The target is the enhancer of rudimentary homolog from *Ectocarpus*, or possibly one domain of it.

Target sequence: MGYHTILLVQRDSVNSRMYYDLPSTSQAMERVVKMYEARLKEVNPRQVHITYDITDLYGFIDELGDLSALVANTDTGMYTPHGKAWIKEYLFKYFQQQAET

Starting design, a 90-residue minibinder: MSKAEEVIDLLSLSEDPVFKSFPSAARIIIRLIIALDPTPEEVEELIKLIEKRFKKYKKKTRAFKTILEYLFKNGWGDFKGKSEEEKKSS

Folding the sequences together gives this model.
């Protein structure tokens, strides 16, 4: 049972709005990370291994005009919206988990 | 006639039961909202029509409503970019 998640991204103006639908919330959050990593790759194309501080990722998120995750509850059918603060908190726990391995 | 009725007709053509077409139905509603750029008034009309047309499909109705209510209240259902082309100049 996956939590289908709709990720809503606005870079600058409302004309820059795009969306992604992903089969799980973790995949939606990974898409946010991949967006940031793609930006880093553009800036540092010769770097094979991209590393960054989570606060740099937070800066990327803060620069977006809007970022929201609508997380499905397949038992009720509701989509629960979450903003930048929730997404940052999710990503903090995600990376904390990875650092402990 | 109205954007809300057009969206309802397209949603009625969507795939079968809410569970199997749940992500597809959500994708369709978002795509239609972005493409049609309805006014907040049209979004409210759409919510009422969804409740009327899909009342036997509780989960699908709830999904459409919660998505639409979020988009409407946070400006995603009111795509200012369309009016931006008419008002904004470089």
């Amino acid at each position: 049972m996956g939590y289908h998640t709709i990720l809503l991204v606005q870079r600058d103006s409302v004309n820059s709005r795009m969306y992604y639908d992903l089969p799980s919330t973790s995949q939606a959050m990974e898409r946010v990370v991949k967006m940031y990593e793609a930006r880093l790759k553009e800036v540092n194309p010769r770097q094979v291994h991209i590393t960054y501080d989570i606060t740099d990722l937070y800066g990327f998120i803060d620069e977006l005009g809007d970022l929201s995750a609508l997380v499905a509850n397949t038992d009720t059918g509701m989509y629960t919206p979450h903003g930048k603060a929730w997404i940052k908190e999710y990503l903090f726990k995600y990376f904390q988990q990875q650092a402990e391995t | 006639m109205s954007k809300a009725e057009e969206v309802i007709d397209l949603l009625s053509l969507s795939e079968d039961p809410v569970f199997k077409s749940f992500p597809s139905a959500a994708r369709i509603i978002i795509r239609l909202i972005i493409a049609l750029d309805p006014t907040p008034e049209e979004v409210e009309e759409l919510i009422k029509l969804i409740e009327k047309r899909f009342k036997k499909y509780k989960k699908k109705t709830r999904a459409f409503k919660t998505i639409l209510e979020y988009l409407f209240k946070n400006g995603w259902g009111d795509f200012k970019g369309k009016s931006e082309e008419e008002k904004k100049s470089s």

Every structure and every effect on binding described here is a reasonable guess from a structure prediction model; nothing has been measured in the lab.

## Design 1: F22M, T66I, I67W, W76Q

The reference is the starting design, and four binder residues change at once. F22, on helix 2, packs against A72, G77 and Y79 of the target. T66 and I67 sit side by side on helix 4: T66 packs on M78 and Y79 and its side chain hydrogen-bonds to the backbone of Y79, while I67 rests on I6, L70 and Y79. W76, in the loop after helix 4, covers L8, V9, Q10, R17 and D66, with a hydrogen bond to D66.

The variant comes out far behind in the prediction, and the reference stays. The model does not settle on a placement for the four new side chains, so no new contacts can be read. Swapping the broad aromatic W76 for a smaller polar glutamine probably costs hydrophobic contact, but the four replacements cannot be separated.

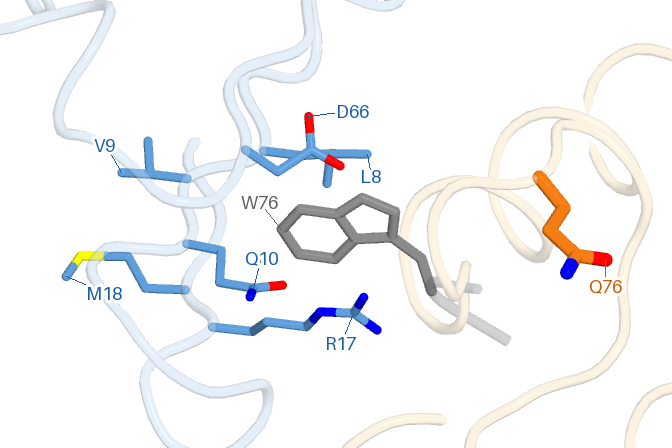
Close-up of W76Q laid onto the reference pose, with the old side chain in gray, the new one in orange and target residues, including L8, V9, R17 and D66, in blue. These views use one predicted model apiece and draw its polar contacts as dashes; only those that persist from model to model count as bonds in the text.

## Design 2: W76F, G77A

Two neighboring loop residues are replaced. W76 has the contacts just described, from L8 across to D66. G77 of the binder has no steady contact with the target.

This pair is less likely to bind than the reference, by the model, and is not carried forward. Neither new residue is placed with confidence. Phenylalanine keeps an aromatic ring but cannot repeat tryptophan's hydrogen bond to D66, and alanine adds bulk at a glycine; either could contribute.

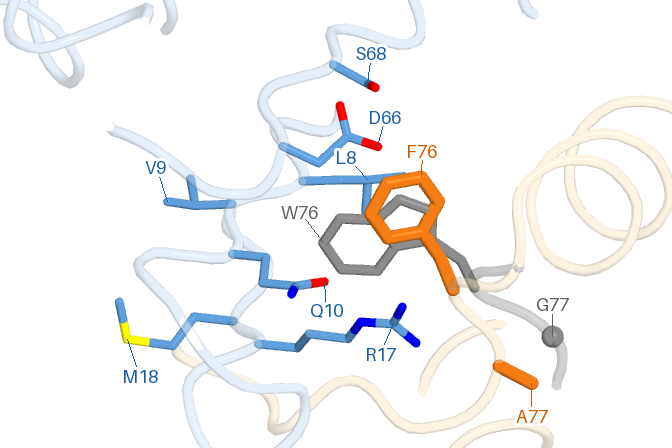
Close-up of W76F and G77A, with target residues L8, V9, Q10, R17, M18, D66 and S68 drawn.

## Design 3: F22L, I30P, R62Y, F79S

On helix 2, F22 packs on A72, G77 and Y79, and I30 packs on I6 and Y19. On helix 4, R62 packs on T76 and M78 and its side chain hydrogen-bonds to the backbone of T76. F79, in the loop, packs on R17.

Predicted affinity is about level with the reference, which is kept. L22 now reaches only G77, P30 still packs on I6 and Y19, Y62 keeps M78 alone, and S79 has just a marginal contact with V14. The salt bridge between the binder's R27 and the target's D21 disappears, as does a hydrogen bond from K59 to the backbone of D75, while R31 of the target gains packing on its own chain's Y19 or its surroundings is not resolved here. With so many contacts thinned, the contacts do not explain why the prediction holds steady.

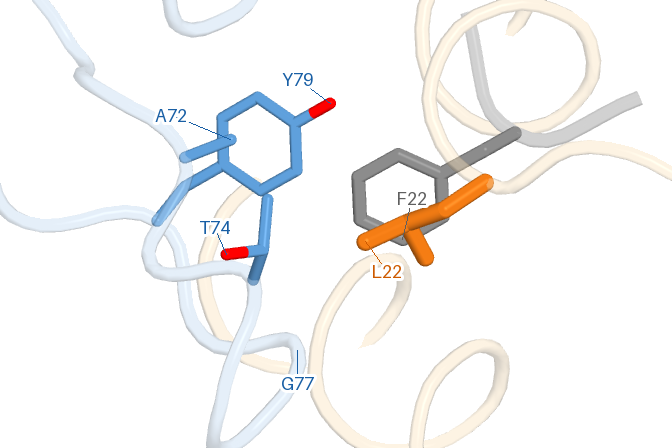
Close-up of F22L, with target residues A72, T74, G77 and Y79 drawn.

## Design 4: I34Q, D78N

I34, on helix 2, packs on Y19. D78, in the loop, makes only a marginal contact with R17.

The two replacements are predicted to leave binding roughly unchanged, and the reference stays. Q34 still packs on Y19, and N78 sits as lightly against R17 as D78 did. Both sites touch the target at the margin, which probably explains the small effect.

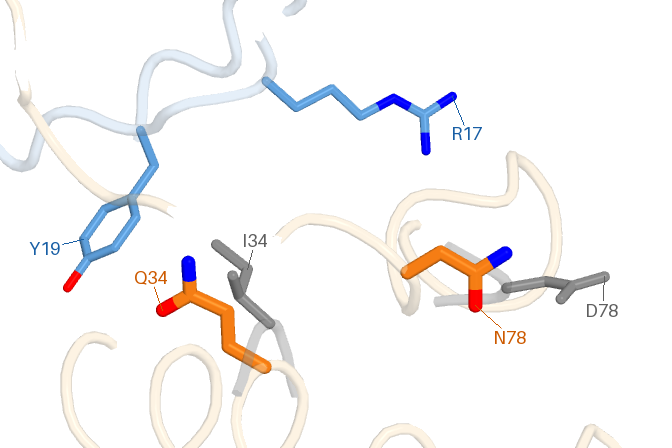
Close-up of I34Q and D78N, with target residues R17 and Y19 drawn.

## Design 5: P23I, I30L, I34A, K82E

Three of these replacements are on helix 2, where P23 packs on H4, I30 on I6 and Y19, and I34 on Y19. The fourth, K82, lies in the loop near the binder's end and only grazes N15.

The combination is predicted to bind better and becomes the new reference. I23 and L30 keep the contacts of the residues they replace, while A34 is left with a slight touch on Y19. E82 gains the most: a salt bridge with R31, packing on Y20, and a backbone-to-backbone hydrogen bond with Y19. K80 also forms backbone hydrogen bonds with R17 and Y19, though K59 loses its bond to the backbone of D75. A likely reason is charge, since a glutamate attracts R31 where a lysine would repel it, but the four changes are not tested apart.

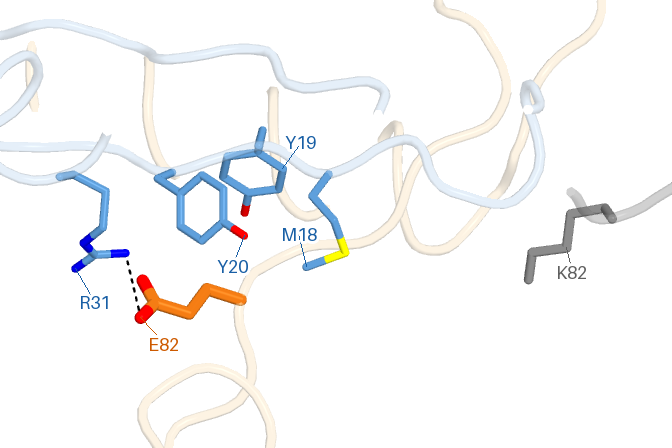
Close-up of K82E, with the old binder laid onto the new pose and target residues M18, Y19, Y20 and R31 drawn.

## Design 6: Y70V

This is a single replacement on helix 4. Y70 packs on L8, S68, L70 and P81 of the target and hydrogen-bonds to S68.

The change is predicted to destabilize the complex strongly, so the reference stays. V70 has no reliable placement. Valine has neither the ring to cover this patch nor a hydroxyl to bond with S68, which probably accounts for the large drop.

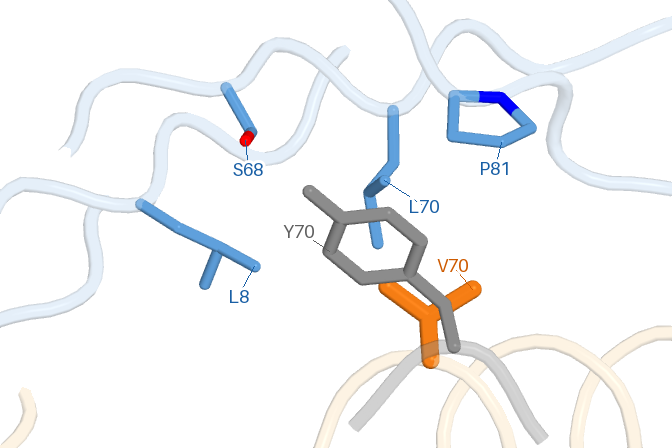
Close-up of Y70V, with target residues L8, S68, L70 and P81 drawn.

## Design 7: F72V

F72 is also on helix 4, but it has no steady contact with the target.

Predicted affinity rises, and V72 enters the reference. The new residue does not touch the target either, so the interface contacts do not explain the gain.

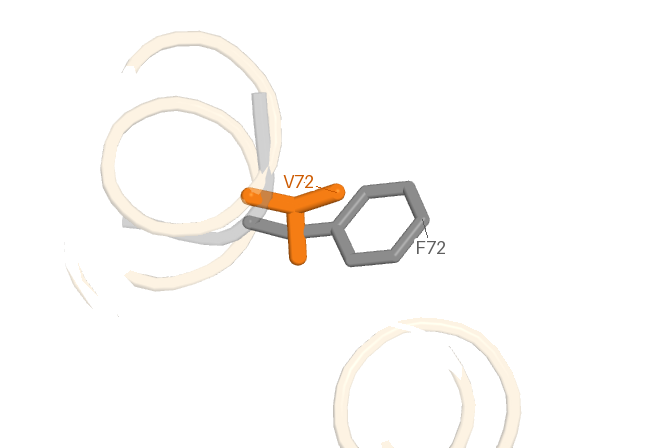
Close-up of F72V, where no target residue is close enough to be drawn.

## Design 8: W76F, D78N

W76 still packs on L8, V9, Q10, R17 and D66 and hydrogen-bonds to D66. D78 lightly touches V14 and R17.

The pair comes out ahead in the prediction and is carried forward. F76 holds on to L8, V9, R17 and D66, giving up Q10 and the hydrogen bond. N78 now hydrogen-bonds to N15, and the unchanged G77 forms a backbone hydrogen bond to R17. Phenylalanine probably suffices here because it is still a large, hydrophobic aromatic, though the share owed to each replacement is unknown.

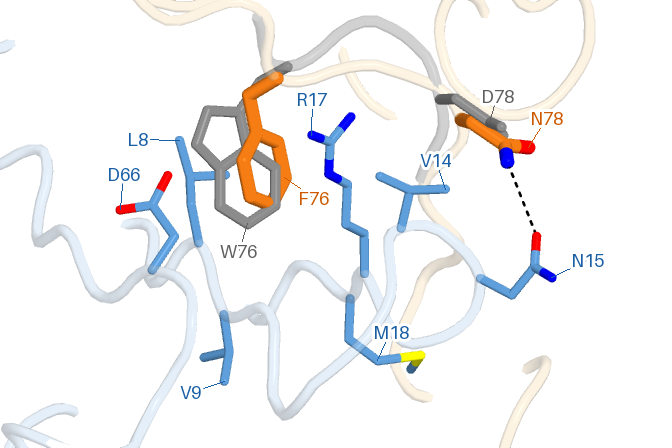
Close-up of W76F and D78N, with target residues L8, V9, V14, N15, R17, M18 and D66 drawn.

## Design 9: K59F, A63V

Both residues are on helix 4. The side chain of K59 hydrogen-bonds to the backbone of T74, and the residue packs on T76 and G77. A63 packs on Y79 and shares a backbone-to-backbone hydrogen bond with the target's G77.

The variant is much less likely to bind, by the model, and the reference stays. F59 still packs on T76 and G77, and V63 on Y79, but the hydrogen bonds at both positions are gone. Nearby, T66 loses its packing and hydrogen bond at Y79, and I67 loses I6. Phenylalanine has no polar group to replace lysine's hydrogen bond, which may be part of the cost; A63V is not tested alone.

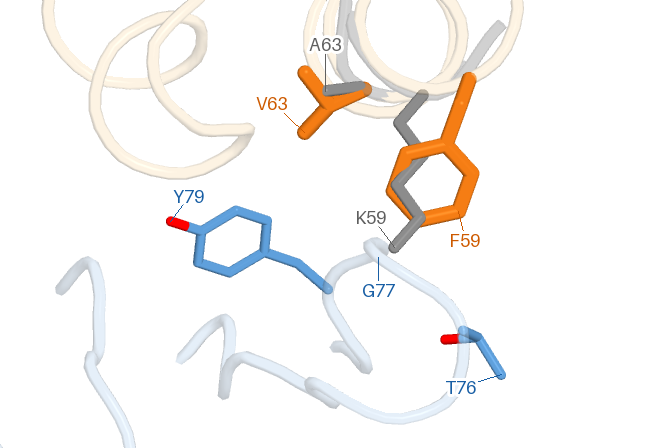
Close-up of K59F and A63V, with the old binder laid onto the new pose and target residues T76, G77 and Y79 drawn.

## Design 10: L71P

L71, on helix 4, packs on L8 of the target.

This single replacement is predicted to bind far worse and is dropped. P71 has no dependable placement. Proline tends to disrupt helices, and helix 4 carries much of the interface, so damage to the helix is a likely cause.

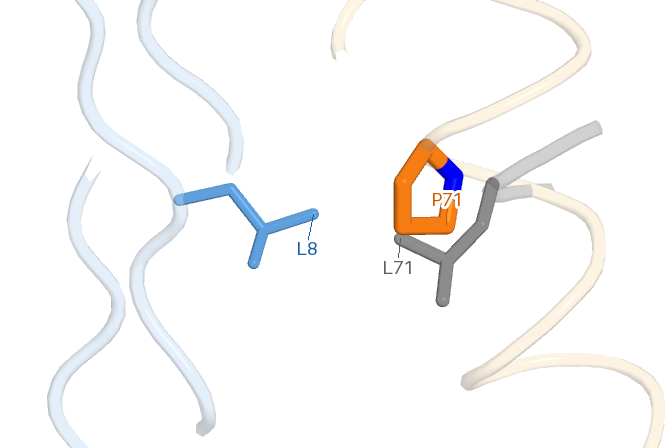
Close-up of L71P, with target residue L8 drawn.

## Design 11: A26E, F79I

A26, on helix 2, packs on Y79. F79, in the loop, packs on R17 and Y19.

Predicted affinity falls sharply, and the reference is kept. E26 still packs on Y79, and I79 even adds M18 to R17 and Y19. The losses are elsewhere: F22 gives up T74 and G77, and G77 of the binder loses its backbone hydrogen bond to R17. A larger, charged glutamate in place of a small alanine may crowd helix 2, but the pair leaves this open.

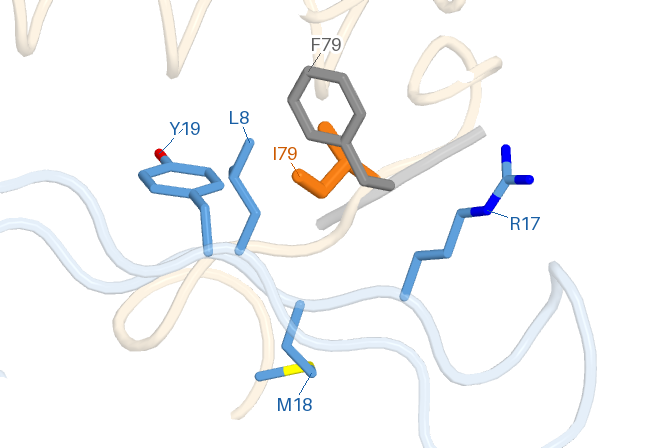
Close-up of F79I, with target residues L8, R17, M18 and Y19 drawn.

## Design 12: G77A

G77, in the binder's loop, makes a backbone hydrogen bond to R17.

On its own, this replacement comes out behind in the prediction, and glycine stays in the reference. A77 has no steady contact with the target, and the salt bridge between E82 and R31 is lost too, while K59 gains packing on D75. The likely reason is size: even one added methyl group seems unwelcome here.

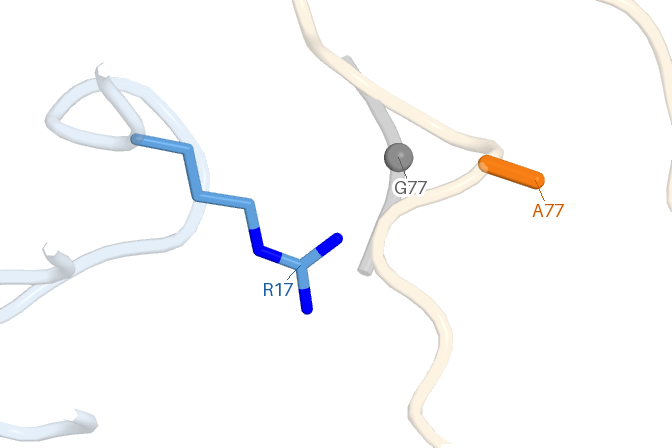
Close-up of G77A, with target residue R17 drawn.

## Design 13: A63F, K80L

A63 packs on Y79 and pairs backbone to backbone with the target's G77. K80, in the loop, makes backbone hydrogen bonds with R17 and Y19.

The model predicts a severe loss of binding, and neither replacement is kept. It gives no trustworthy placement for F63 or L80. Phenylalanine is much bulkier than alanine and may not fit so close to the target, though K80L could also contribute.

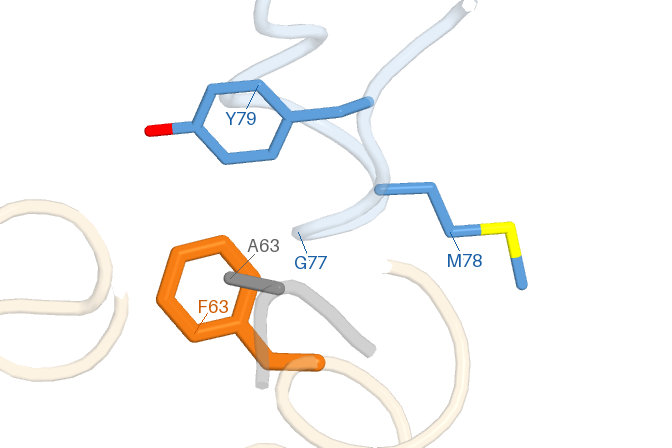
Close-up of A63F, with target residues G77, M78 and Y79 drawn.

## Design 14: I33L

I33 is on helix 2 and has no steady contact with the target.

The replacement is predicted to destabilize the complex by a wide margin, so I33 remains. L33 makes no target contact either. Other residues lose some: K59 no longer packs on T76, F76 no longer reaches V9, and G77 drops its hydrogen bond to R17. The contacts do not show why so mild a swap has this effect.

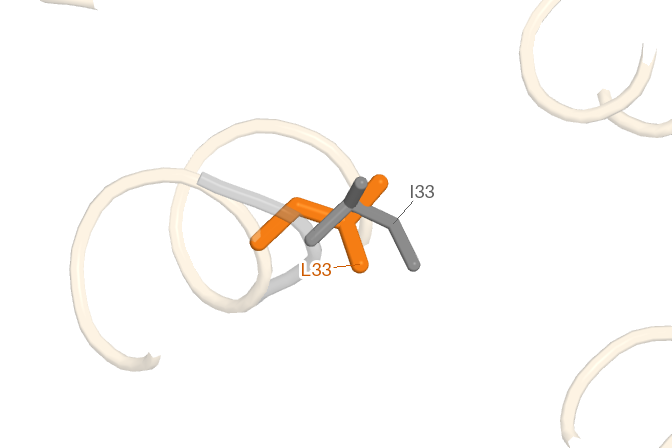
Close-up of I33L, where no target residue is close enough to be drawn.

## Design 15: I29L, R62N

I29, on helix 2, has no steady target contact. R62, on helix 4, packs on M78, and its side chain hydrogen-bonds to the backbone of T76.

The pair is more likely to bind than the reference, by the model, and replaces it. L29 remains away from the target. N62 keeps the hydrogen bond to T76 and the packing on M78, and adds G77. K59 gains D75, while I67 loses L70. Asparagine is shorter than arginine yet still polar, which may suit this spot, but the contribution of I29L is not isolated.

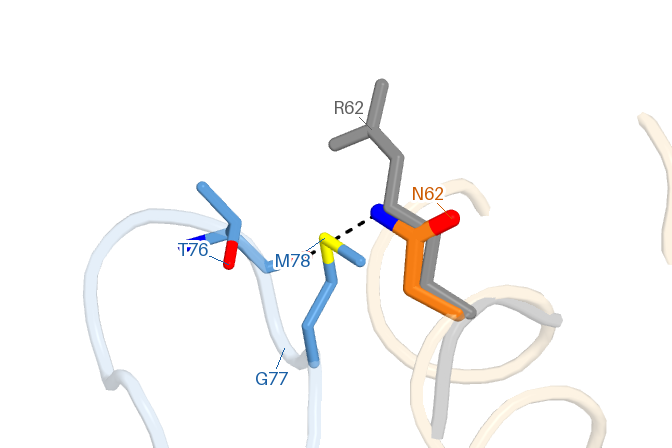
Close-up of R62N, with target residues T76, G77 and M78 drawn.

## Design 16: A34D, K59Q, F76L, G77W

A34 only brushes Y19. K59 hydrogen-bonds to the backbone of T74 and packs on D75, T76 and G77. F76 packs on L8, V9, R17 and D66, and G77 makes its backbone hydrogen bond to R17.

The set is predicted to bind far worse, and the reference stays. D34 packs on Y19, Q59 keeps the bond to T74 but packs only on G77, and W77 retains the backbone bond to R17. L76 is left with R17 alone, although F79 picks up L8 and M18. Losing the aromatic ring at position 76 probably hurts, but four changes are mixed together.

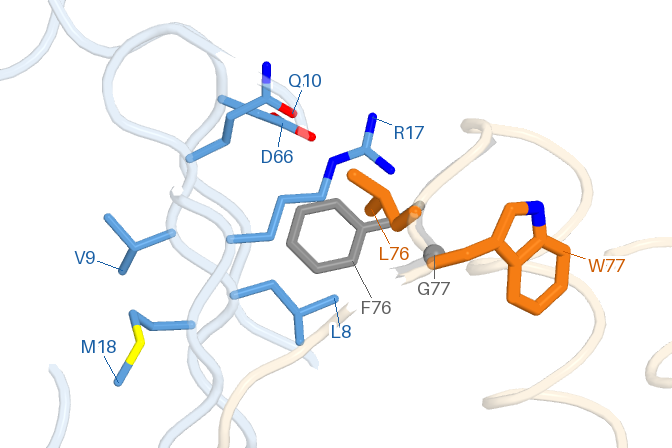
Close-up of F76L and G77W, with target residues L8, V9, Q10, R17, M18 and D66 drawn.

## Design 17: I67Y, Y70M, F76A, N78Y

I67 packs on I6 and Y79. Y70 covers L8, S68, L70 and P81 and hydrogen-bonds to S68. F76 packs on L8, V9, R17 and D66, and N78 lightly touches V14, N15 and R17.

The variant falls far behind in the prediction and is not kept. None of the four new residues has a confident placement. Two aromatic residues, Y70 and F76, are lost together, a likely source of the drop, though their separate costs are not shown.

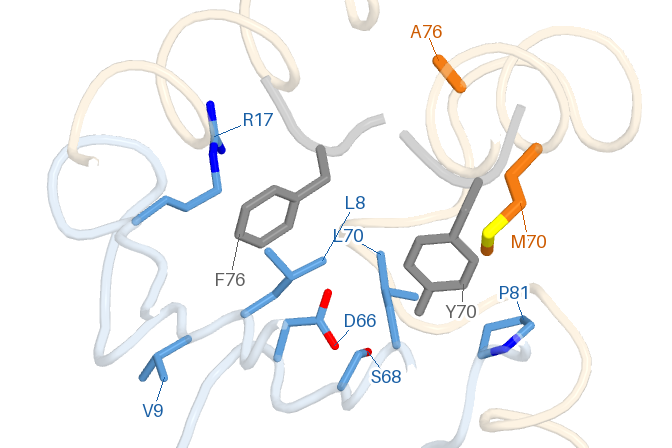
Close-up of Y70M and F76A, with target residues L8, V9, R17, D66, S68, L70 and P81 drawn.

## The final design

The best design is the reference set by I29L and R62N, which also carries P23I, I30L, I34A, K82E, F72V, W76F and D78N. It is predicted to bind far better than the starting design.

Final sequence: MSKAEEVIDLLSLSEDPVFKSFISAARILLRLIAALDPTPEEVEELIKLIEKRFKKYKKKTNAFKTILEYLVKNGFGNFKGESEEEKKSS

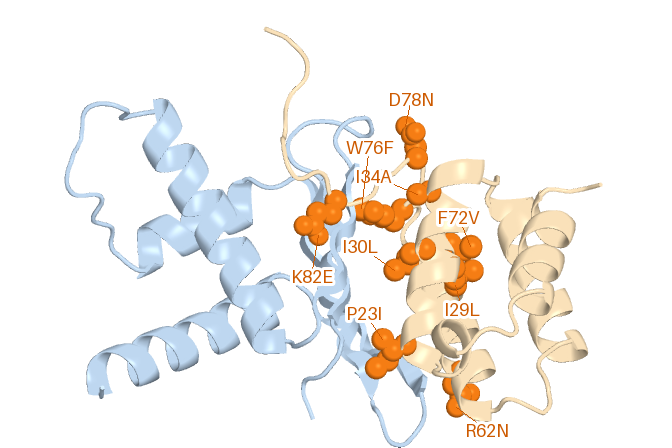
The whole final complex, with the target in pale blue, the binder in pale orange and the side chains that differ from the start as orange spheres.

## What this target wants from a binder

The predictions favor an aromatic anchor at Y70, over L8, S68, L70 and P81, with a hydroxyl for S68. This is the clearest contact lesson, because Y70V fails alone. A second aromatic at position 76 suits L8, V9, R17 and D66. Phenylalanine works there in a winning pair, while glutamine, leucine and alanine appear only in losing groups.

Around T74 to Y79, the predictions favor polar side chains that reach the target's backbone: K59 to T74, N62 to T76 and T66 to Y79. A63 is best left small, since both larger residues tried there come in losing pairs. On helix 2, F22 and L30 supply hydrophobic packing, while position 34 seems more tolerant. Near the binder's end, an acid at position 82 suits R31.

The binder's G77 should stay glycine, as G77A loses even alone. Proline at position 71 is best avoided, and I33 is best left as it is. The effects of I33L and F72V also warn that residues away from the target can matter, for reasons the contacts do not reveal.